# Substitutions in a minibinder against a Clostridium JAB domain-containing protein

Target, the JAB domain-containing protein from Clostridium: MTYKYIKPFYVNFDKEILVAITLDSKNYVTSISIVSIGTINTLHTTPVEVFKTAIITNSISILLVHNHPSGDPTPSKTDIEETLRFVESGELLGIKLLDHIILGDNTFFSFKKNNII

Starting binder: NEEEEEQERRIVALIYVIIIYSKILEELEERNGGRPPSPETLRRAMRRAIRRYAREHGVPYIVRSIDINEDGNLVLTTPNGRKITIYDLAAQ

Here is the predicted structure of the unmutated complex.
């Protein structure tokens, strides 16, 4: 997945939002879940919240998307640690975390493209 | 190939949709004294905003319809008839 159509448009949004997009076996989207809305740099999320709707919809994979209101999509140390825990949780559940995308101003960071996951 | 590009375009369009959802919900709550809007009010505002955005930016993904399920969640129908439910776990 090249993500060439992603254009940053969070410029006027001052909150961190974590979204899980759930997909079926043909990679069609089954649901969109707003997992959490937090203050800047304070996103606190458990695996239950990340994977709940994938279980409900019998989805086999998820895509995580969140924004940094600062405009800098570089993952924090916490973002990396939490993402790796979600990968492990997904392996246990049989619901693969395909990628985690962080949106910034006119740019984005892909965990998959940067070989973190 | 064309199938992978189409799926990527759909995912990108859904990211835009959820951002629109979050902004509209925030605006409607502010106008409604901090309380969440009714699902029907949210559905109508969402439909108008998505159509406006698609028109203004030439986004290839267009939601055909927006409905409300029995749990009060918005359900998007894509042009090819697939249904996608929005779950707002942050709102409870």
């Amino acid at each position: 997945m090249t993500y060439k159509y992603i254009k940053p448009f969070y410029v006027n949004f001052d909150k961190e939002i974590l979204v899980a997009i759930t997909l079926d076996s043909k990679n069609y989207v089954t649901s969109i879940s707003i997992v959490s809305i937090g203050t800047i740099n304070t996103l606190h999320t458990t695996p239950v919240e990340v994977f709940k709707t994938a279980i409900i919809t019998n989805s086999i994979s998820i895509l995580l998307v969140h924004n940094h209101p600062s405009g800098d999509p570089t993952p924090s140390k916490t973002d990396i640690e939490e993402t790796l825990r979600f990968v492990e949780s997904g392996e246990l559940l049989g619901i693969k975390l395909l990628d985690h995308i962080i949106l910034g101003d006119n740019t984005f960071f892909s965990f998959k493209k940067n070989n973190i996951i | 190939n064309e199938e992978e590009e189409e799926q990527e375009r759909r995912i990108v369009a859904l990211i835009y949709v959820i951002i629109i959802y979050s902004k509209i919900l925030e605006e409607l709550e502010e106008r409604n004294g901090g309380r969440p809007p009714s699902p029907e009010t949210l559905r109508r505002a969402m439909r108008r905003a998505i159509r406006r955005y698609a028109r203004e930016h030439g986004v290839p993904y267009i939601v055909r319809s927006i409905d409300i399920n029995e749990d009060g969640n918005l359900v998007l129908t894509t042009p090819n008839g697939r249904k996608i439910t929005i779950y707002d776990l942050a709102a409870q």

All structures and binding outcomes here are computed predictions from modelled interfaces, not measurements.

## Q7V/E8G

In the binder's first helix, Gln7 grazes target Asn27 and Tyr28, while Glu8 rests on target Met1 and Thr2 and hydrogen-bonds to Thr2 and Tyr3. The mutant's predicted grip neither tightens nor loosens, so the starting design stays. Val7 and Gly8 make only faint contacts, suggesting that the Glu8 hydrogen bonds are dispensable.

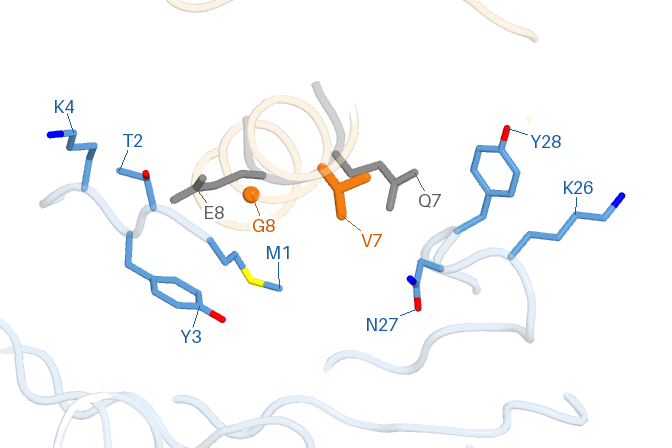
Q7V and E8G near target Met1, Thr2, Tyr3, Asn27 and Tyr28, with old side chains gray, new ones orange and target residues blue. Each close-up shows one of several predicted models, with close polar atoms joined by dashes; some don't hold up in repeat predictions, and the text doesn't count them.

## R82L/I86Y

On the binder's third strand, Arg82 lies against target Tyr28 and Ile86 brushes target Ile32. The pair appears to compromise predicted binding severely and is dropped. Leu82 still meets Tyr28, and Tyr86 sits more fully on Ile32, so the contacts do not explain the loss. Either the missing charge or the bulky ring could be responsible.

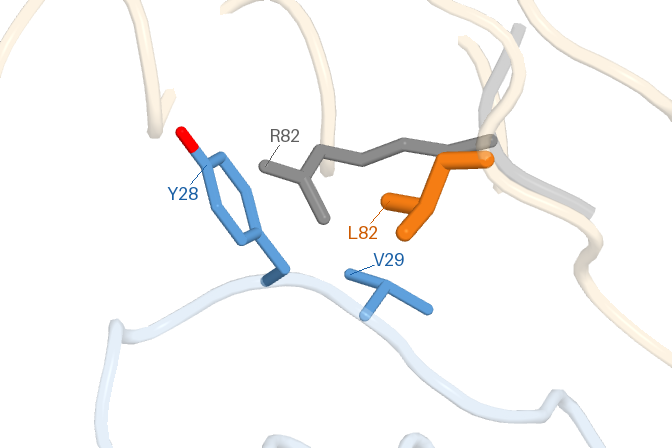
R82L beside target Tyr28 and Val29.

## Y16F/L89E

Binder Tyr16, on the first helix, touches target Phe9 and hydrogen-bonds to the backbone of Tyr5 and Lys7. Binder Leu89, in a loop, touches target Lys52 and makes a backbone hydrogen bond with Ile34. The mutant is expected to bind about as tightly and is not adopted. Phe16 retains Phe9 but lacks the hydrogen-bonding hydroxyl. Glu89 adds a hydrogen bond to target Ser33 and contact with Val35, possibly in compensation.

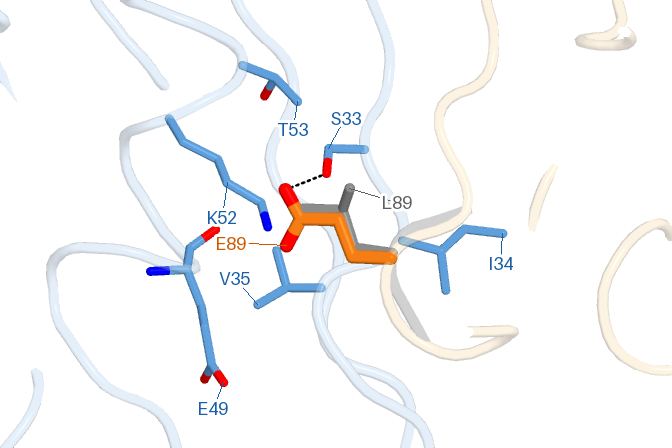
L89E among target Ser33, Ile34, Val35 and Lys52.

## I84V/L89F

Binder Ile84, on the third strand, contacts target Val29, Ser31 and Ile32, and is substituted together with Leu89, the neighbor of target Lys52. Predicted binding holds, and neither substitution is kept. The smaller Val84 preserves those contacts. Phe89 reaches target Ser33 and Thr53, but binder Ala90 loses its backbone bond to target Ile34, perhaps cancelling any gain.

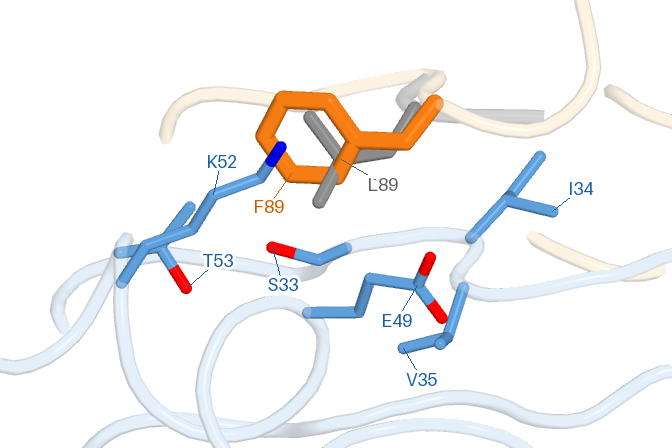
L89F near target Ser33, Lys52 and Thr53.

## L14K/Y16L

Binder Leu14, on the first helix, sits on target Val29 and Ile32, while binder Tyr16 meets target Phe9 and the nearby backbone. Relative to the best design so far, the mutant sharply reduces predicted binding and is dropped. Lys14 keeps the same neighbors, and Leu16 touches target Ile6 and Phe9 without hydrogen bonds. Placing a charge on a hydrophobic patch is a plausible cause, though it is not tested alone.

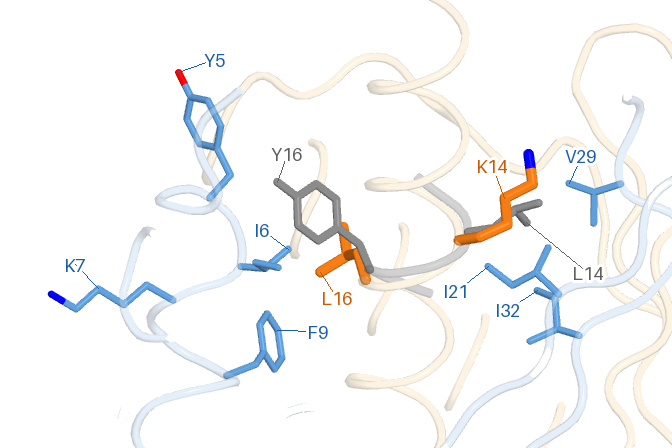
L14K and Y16L with target Ile6, Phe9, Val29 and Ile32.

## E26R/Y87W

Binder Glu26, on the first helix, forms a salt bridge with target Lys15 but lies near the like-charged Asp14. Binder Tyr87, on the third strand, covers target Ser31, Ser33 and Thr53. With both swapped, the binder ends up with similar predicted affinity, and the best design so far stands. Arg26 makes no stable contact, losing attraction and repulsion together. Trp87 retains Ser33 and Thr53, so another aromatic ring seems to serve.

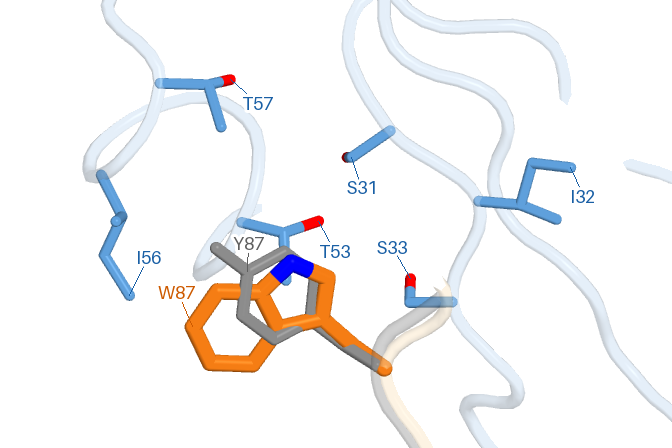
Y87W over target Ser31, Ser33 and Thr53.

## K83L/L89A

Binder Lys83, on the third strand, only skims target Thr30, and binder Leu89 leans on target Lys52. The modelled grip is essentially unchanged, and the mutant is set aside. Leu83 stays peripheral. Ala89 loses Lys52 but keeps its backbone bond to target Ile34, suggesting that the side chain here matters little.

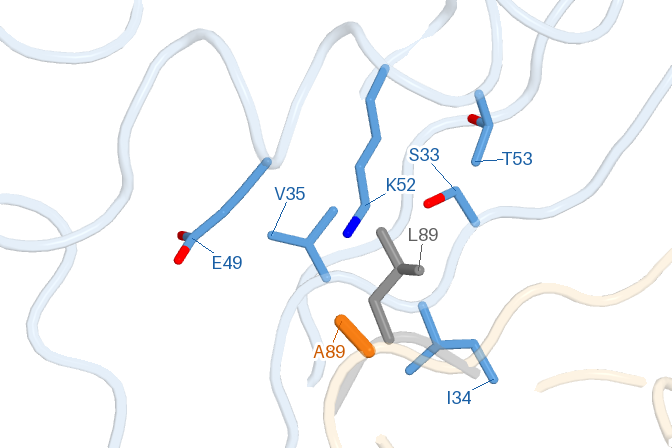
L89A near target Ile34 and Lys52.

## I19V/S22V

On the first helix, binder Ile19 contacts target Phe9 and Tyr10, while binder Ser22 is in faint contact with target Phe13, Ile17 and Ile34. The pair appears to boost predicted binding and becomes the best design so far. Val19 meets Phe9 and Phe13, and Val22 nestles against target Ile17 and Ile37. Binder Thr85 also gains a backbone bond to target Thr30. Replacing a hydroxyl with a compact nonpolar group probably suits this hydrophobic surface, although the substitutions cannot be credited separately.

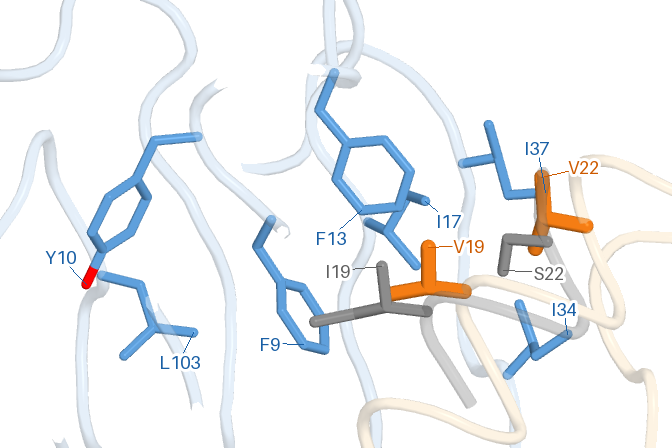
I19V and S22V among target Phe9, Tyr10, Phe13, Ile17 and Ile37.

## V19M/T85L

Binder Val19 rests on target Phe9 and Phe13, and binder Thr85 pairs through its backbone with target Thr30 and Ile32. The mutant is expected to bind far less tightly and is dropped. Leu85 keeps the pairing, and Met19 additionally reaches target Tyr10 and Ile17, but binder Arg9 and Val12 lose target Tyr5. The longer methionine may unseat the helix.

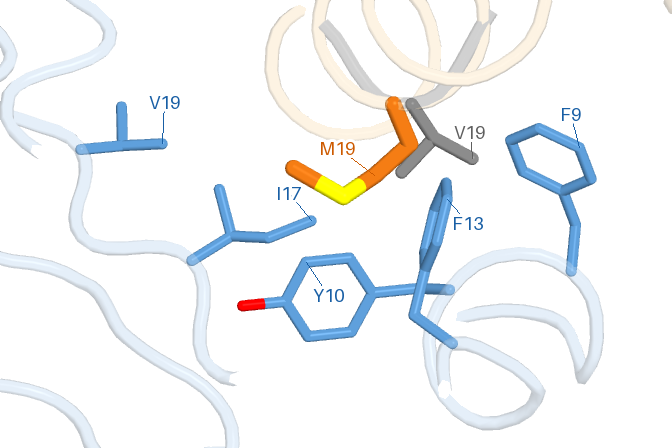
V19M among target Phe9, Tyr10, Phe13 and Ile17.

## I84V/I86L

Binder Ile84 now contacts target Val29 and Ser31, and binder Ile86 only grazes target Ile32. Predicted binding improves, and both substitutions are carried forward. Val84 keeps the same partners, while Leu86 settles onto Ile32. Because I84V was neutral alongside L89F, a better fit of leucine is the likelier explanation, though that mutant had a different background.

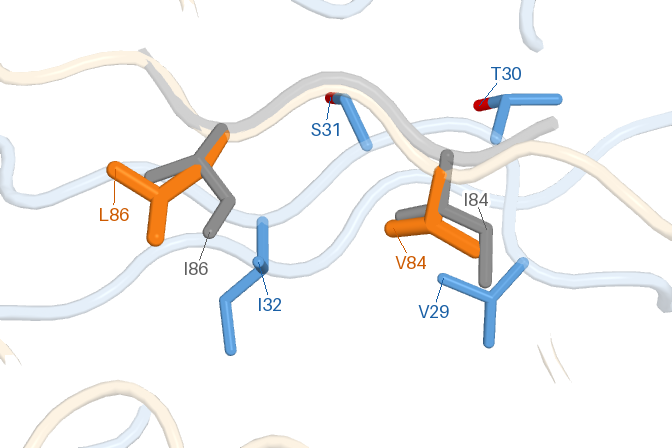
I84V and I86L along target Val29, Ser31 and Ile32.

## E26Q/Y87I

Binder Glu26 now just brushes target Lys15, while binder Tyr87 still spans target Ser31, Ser33 and Thr53. The mutant greatly reduces predicted binding and is discarded. Gln26 remains marginal. Ile87 keeps its backbone bonds but loses Ser31 and Thr53, and the binder shifts on the target. Since tryptophan was tolerated, position 87 probably needs a broad ring.

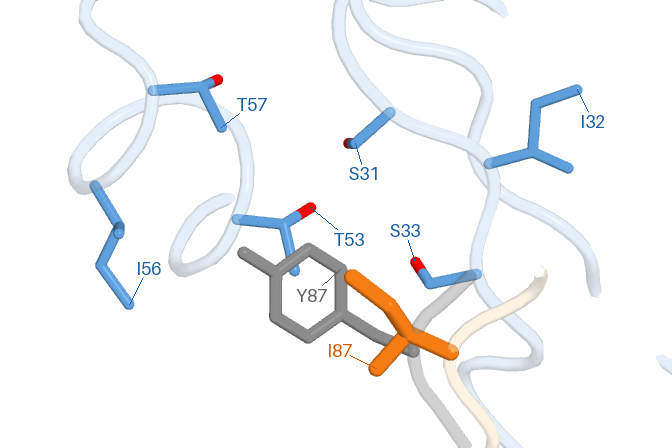
Y87I near target Ser31, Ser33 and Thr53.

## V22W/A90L

Binder Val22 fits against target Phe13 and Ile17, and binder Ala90, in the loop, against target Ser36 and Ile37. With both swapped, the binder ends up far weaker in the prediction, and the mutant is dropped. The model cannot place it reliably, so its contacts are unknown. Either larger side chain might overfill its site.

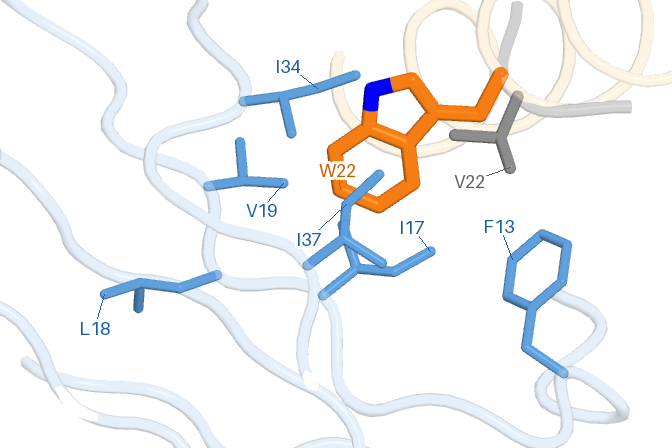
V22W, laid onto the earlier design's pose, near target Phe13, Ile17 and Ile37.

## K23Q/R82K

Binder Lys23, on the first helix, lies on target Phe13, and binder Arg82 on target Tyr28. The predicted grip stays about the same, and neither substitution is kept. Gln23 loses Phe13, apparently at little cost. Lys82 retains Tyr28, consistent with a long, positively charged side chain suiting this aromatic neighbor.

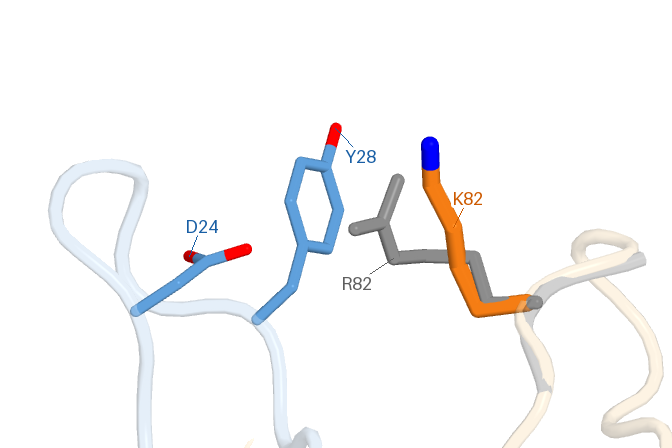
R82K near target Asp24 and Tyr28.

## E8S/H57L

Binder Glu8 touches target Met1 and hydrogen-bonds to the Thr2 backbone, whereas binder His57, on the second helix, has no lasting target contact. The pair appears neutral for predicted binding and is not adopted. Ser8 makes only glancing contacts, and Leu57 stays off the interface. As with glycine, position 8 seems to contribute little.

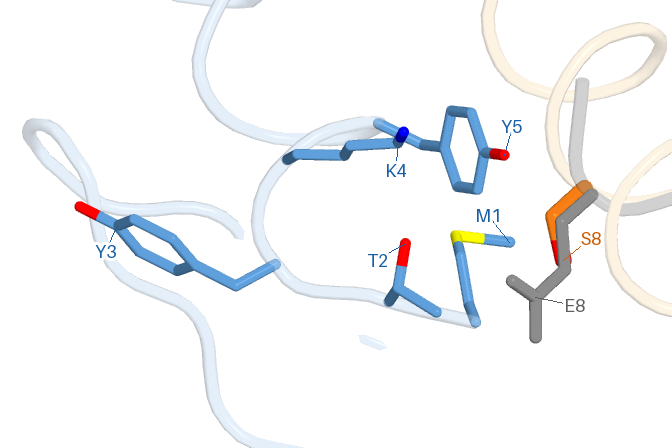
E8S near target Met1 and Thr2.

## E5D/L14I

On the first helix, binder Glu5 skims target Tyr5, and binder Leu14 rests on target Val29. The mutant is expected to bind less tightly and is dropped. Asp5 loses contact, while Ile14 adds target Ile21 and Ile32. The contacts do not account for the decline, but both new residues generally favor helices less than the originals.

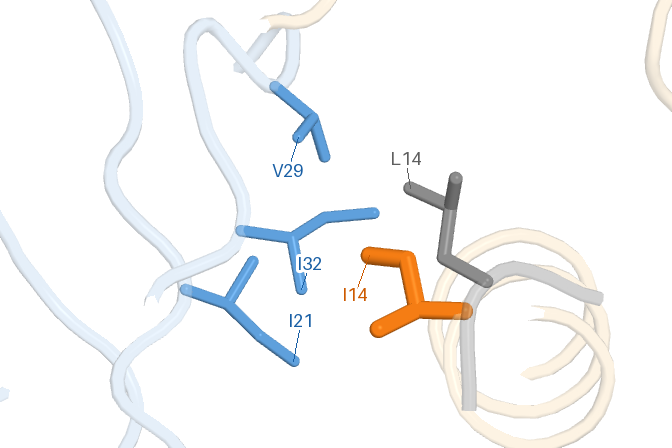
L14I among target Ile21, Val29 and Ile32.

## L14V/L86M

Binder Leu14 contacts target Val29, and binder Leu86 contacts target Ile32. Predicted binding worsens, so both leucines stay. Val14 trades Val29 for target Ile21 and Ile32, and Met86 only grazes Ile32. Binder Gln7 and Glu8 also lose hydrogen bonds to the target backbone. Leucine's shape may fit better at either site.

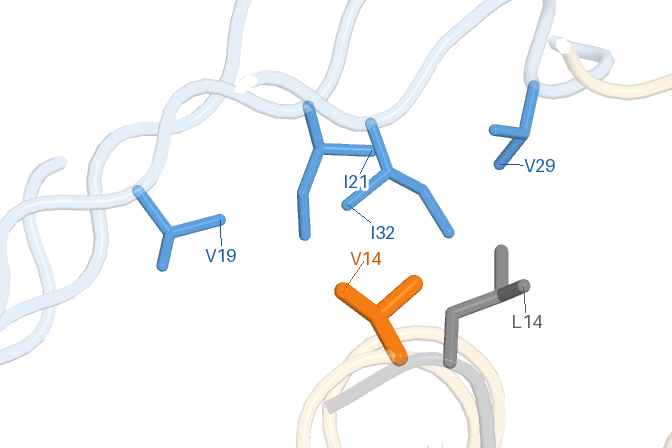
L14V among target Ile21, Val29 and Ile32.

## I15M/V84E

Binder Ile15, on the first helix, sits on target Phe9 and Val65, and binder Val84 on target Val29 and Ser31. The mutant reduces predicted binding markedly and is discarded. The binder moves: Met15 leaves Phe9 and extends to target Ile17, Val19, His66 and Leu103, while Glu84 meets target Ile32. The longer methionine, or a carboxylate on a hydrophobic surface, could drive this shift.

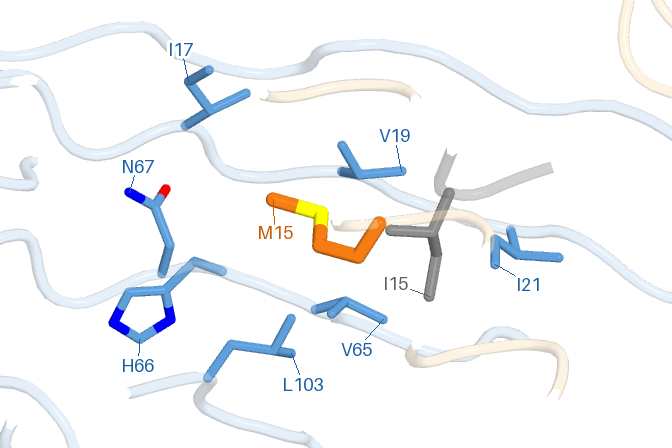
I15M among target Ile17, Val19, Val65, His66 and Leu103.

## Y16E/K83I

Binder Tyr16 now lies against target Pro8 and Phe9, and binder Lys83 brushes target Val29 and Thr30. With both swapped, predicted binding ends up like that of the best design so far, which is retained. Glu16 keeps Phe9 and Ile83 remains peripheral. Binder Glu5 and Glu8 gain hydrogen bonds to the target, which may offset the lost ring.

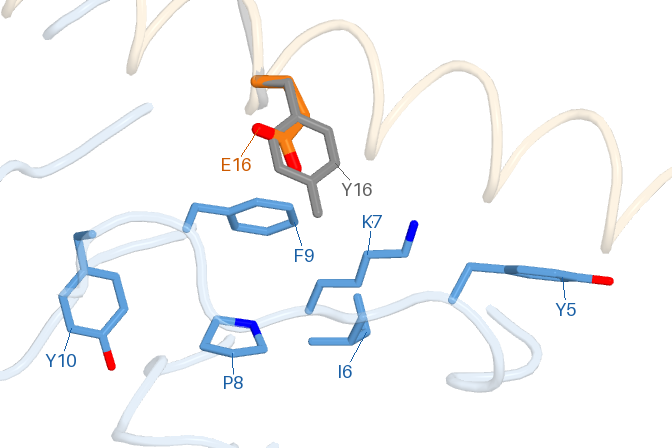
Y16E near target Pro8 and Phe9.

## R82L/D88N

Binder Arg82 lies on target Tyr28, and binder Asp88, on the third strand, grazes target Ile34. The predicted grip loosens greatly, and the mutant is dropped. Leu82 and Asn88 keep the same neighbors, so the contacts offer little explanation. Both mutants carrying R82L fare badly while lysine is tolerated, which points to a role for the positive charge without proving it.

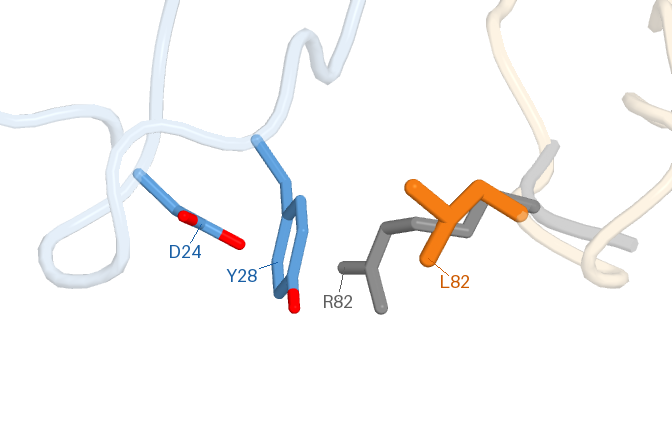
R82L near target Asp24 and Tyr28.

## Final design

The best design overall carries I19V/S22V/I84V/I86L. It is predicted to bind far better than the starting design, with a confidently modelled interface.

Final binder: NEEEEEQERRIVALIYVIVIYVKILEELEERNGGRPPSPETLRRAMRRAIRRYAREHGVPYIVRSIDINEDGNLVLTTPNGRKVTLYDLAAQ

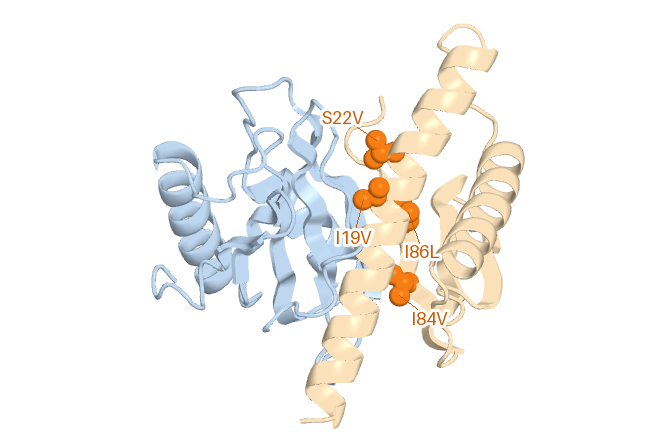
The final complex, with the target pale blue, the binder pale orange and the side chains that differ from the start as orange spheres.

## What the target wants from a binder

The predictions favor a helix laid on the target's hydrophobic face, beside a strand whose backbone pairs with target Thr30, Ile32 and Ile34. On the binder's helix, they favor Leu14 against target Val29, Ile15 against Phe9 and Val65, and compact valines at 19 and 22 against Phe9, Phe13 and Ile17. Binder Ile11, Val12, Ile18 and Tyr21 also line the interface but are untested.

On the binder's strand, the predictions favor arginine or lysine at 82 beside target Tyr28, a small aliphatic residue at 84, leucine at 86 on target Ile32, and an aromatic ring at 87 over target Ser33 and Thr53. Binder positions 8, 16, 83 and 89 accept varied side chains.

The predictions disfavor charge at binder positions 14 and 84, β-branched residues at 14, methionine at 15 and 19, bulk at 22 or 90, and loss of the charge at 82 or the ring at 87. Each preference is inferred from paired substitutions. Extra contacts alone do not signal better predicted binding, and modest changes in side-chain shape fare best.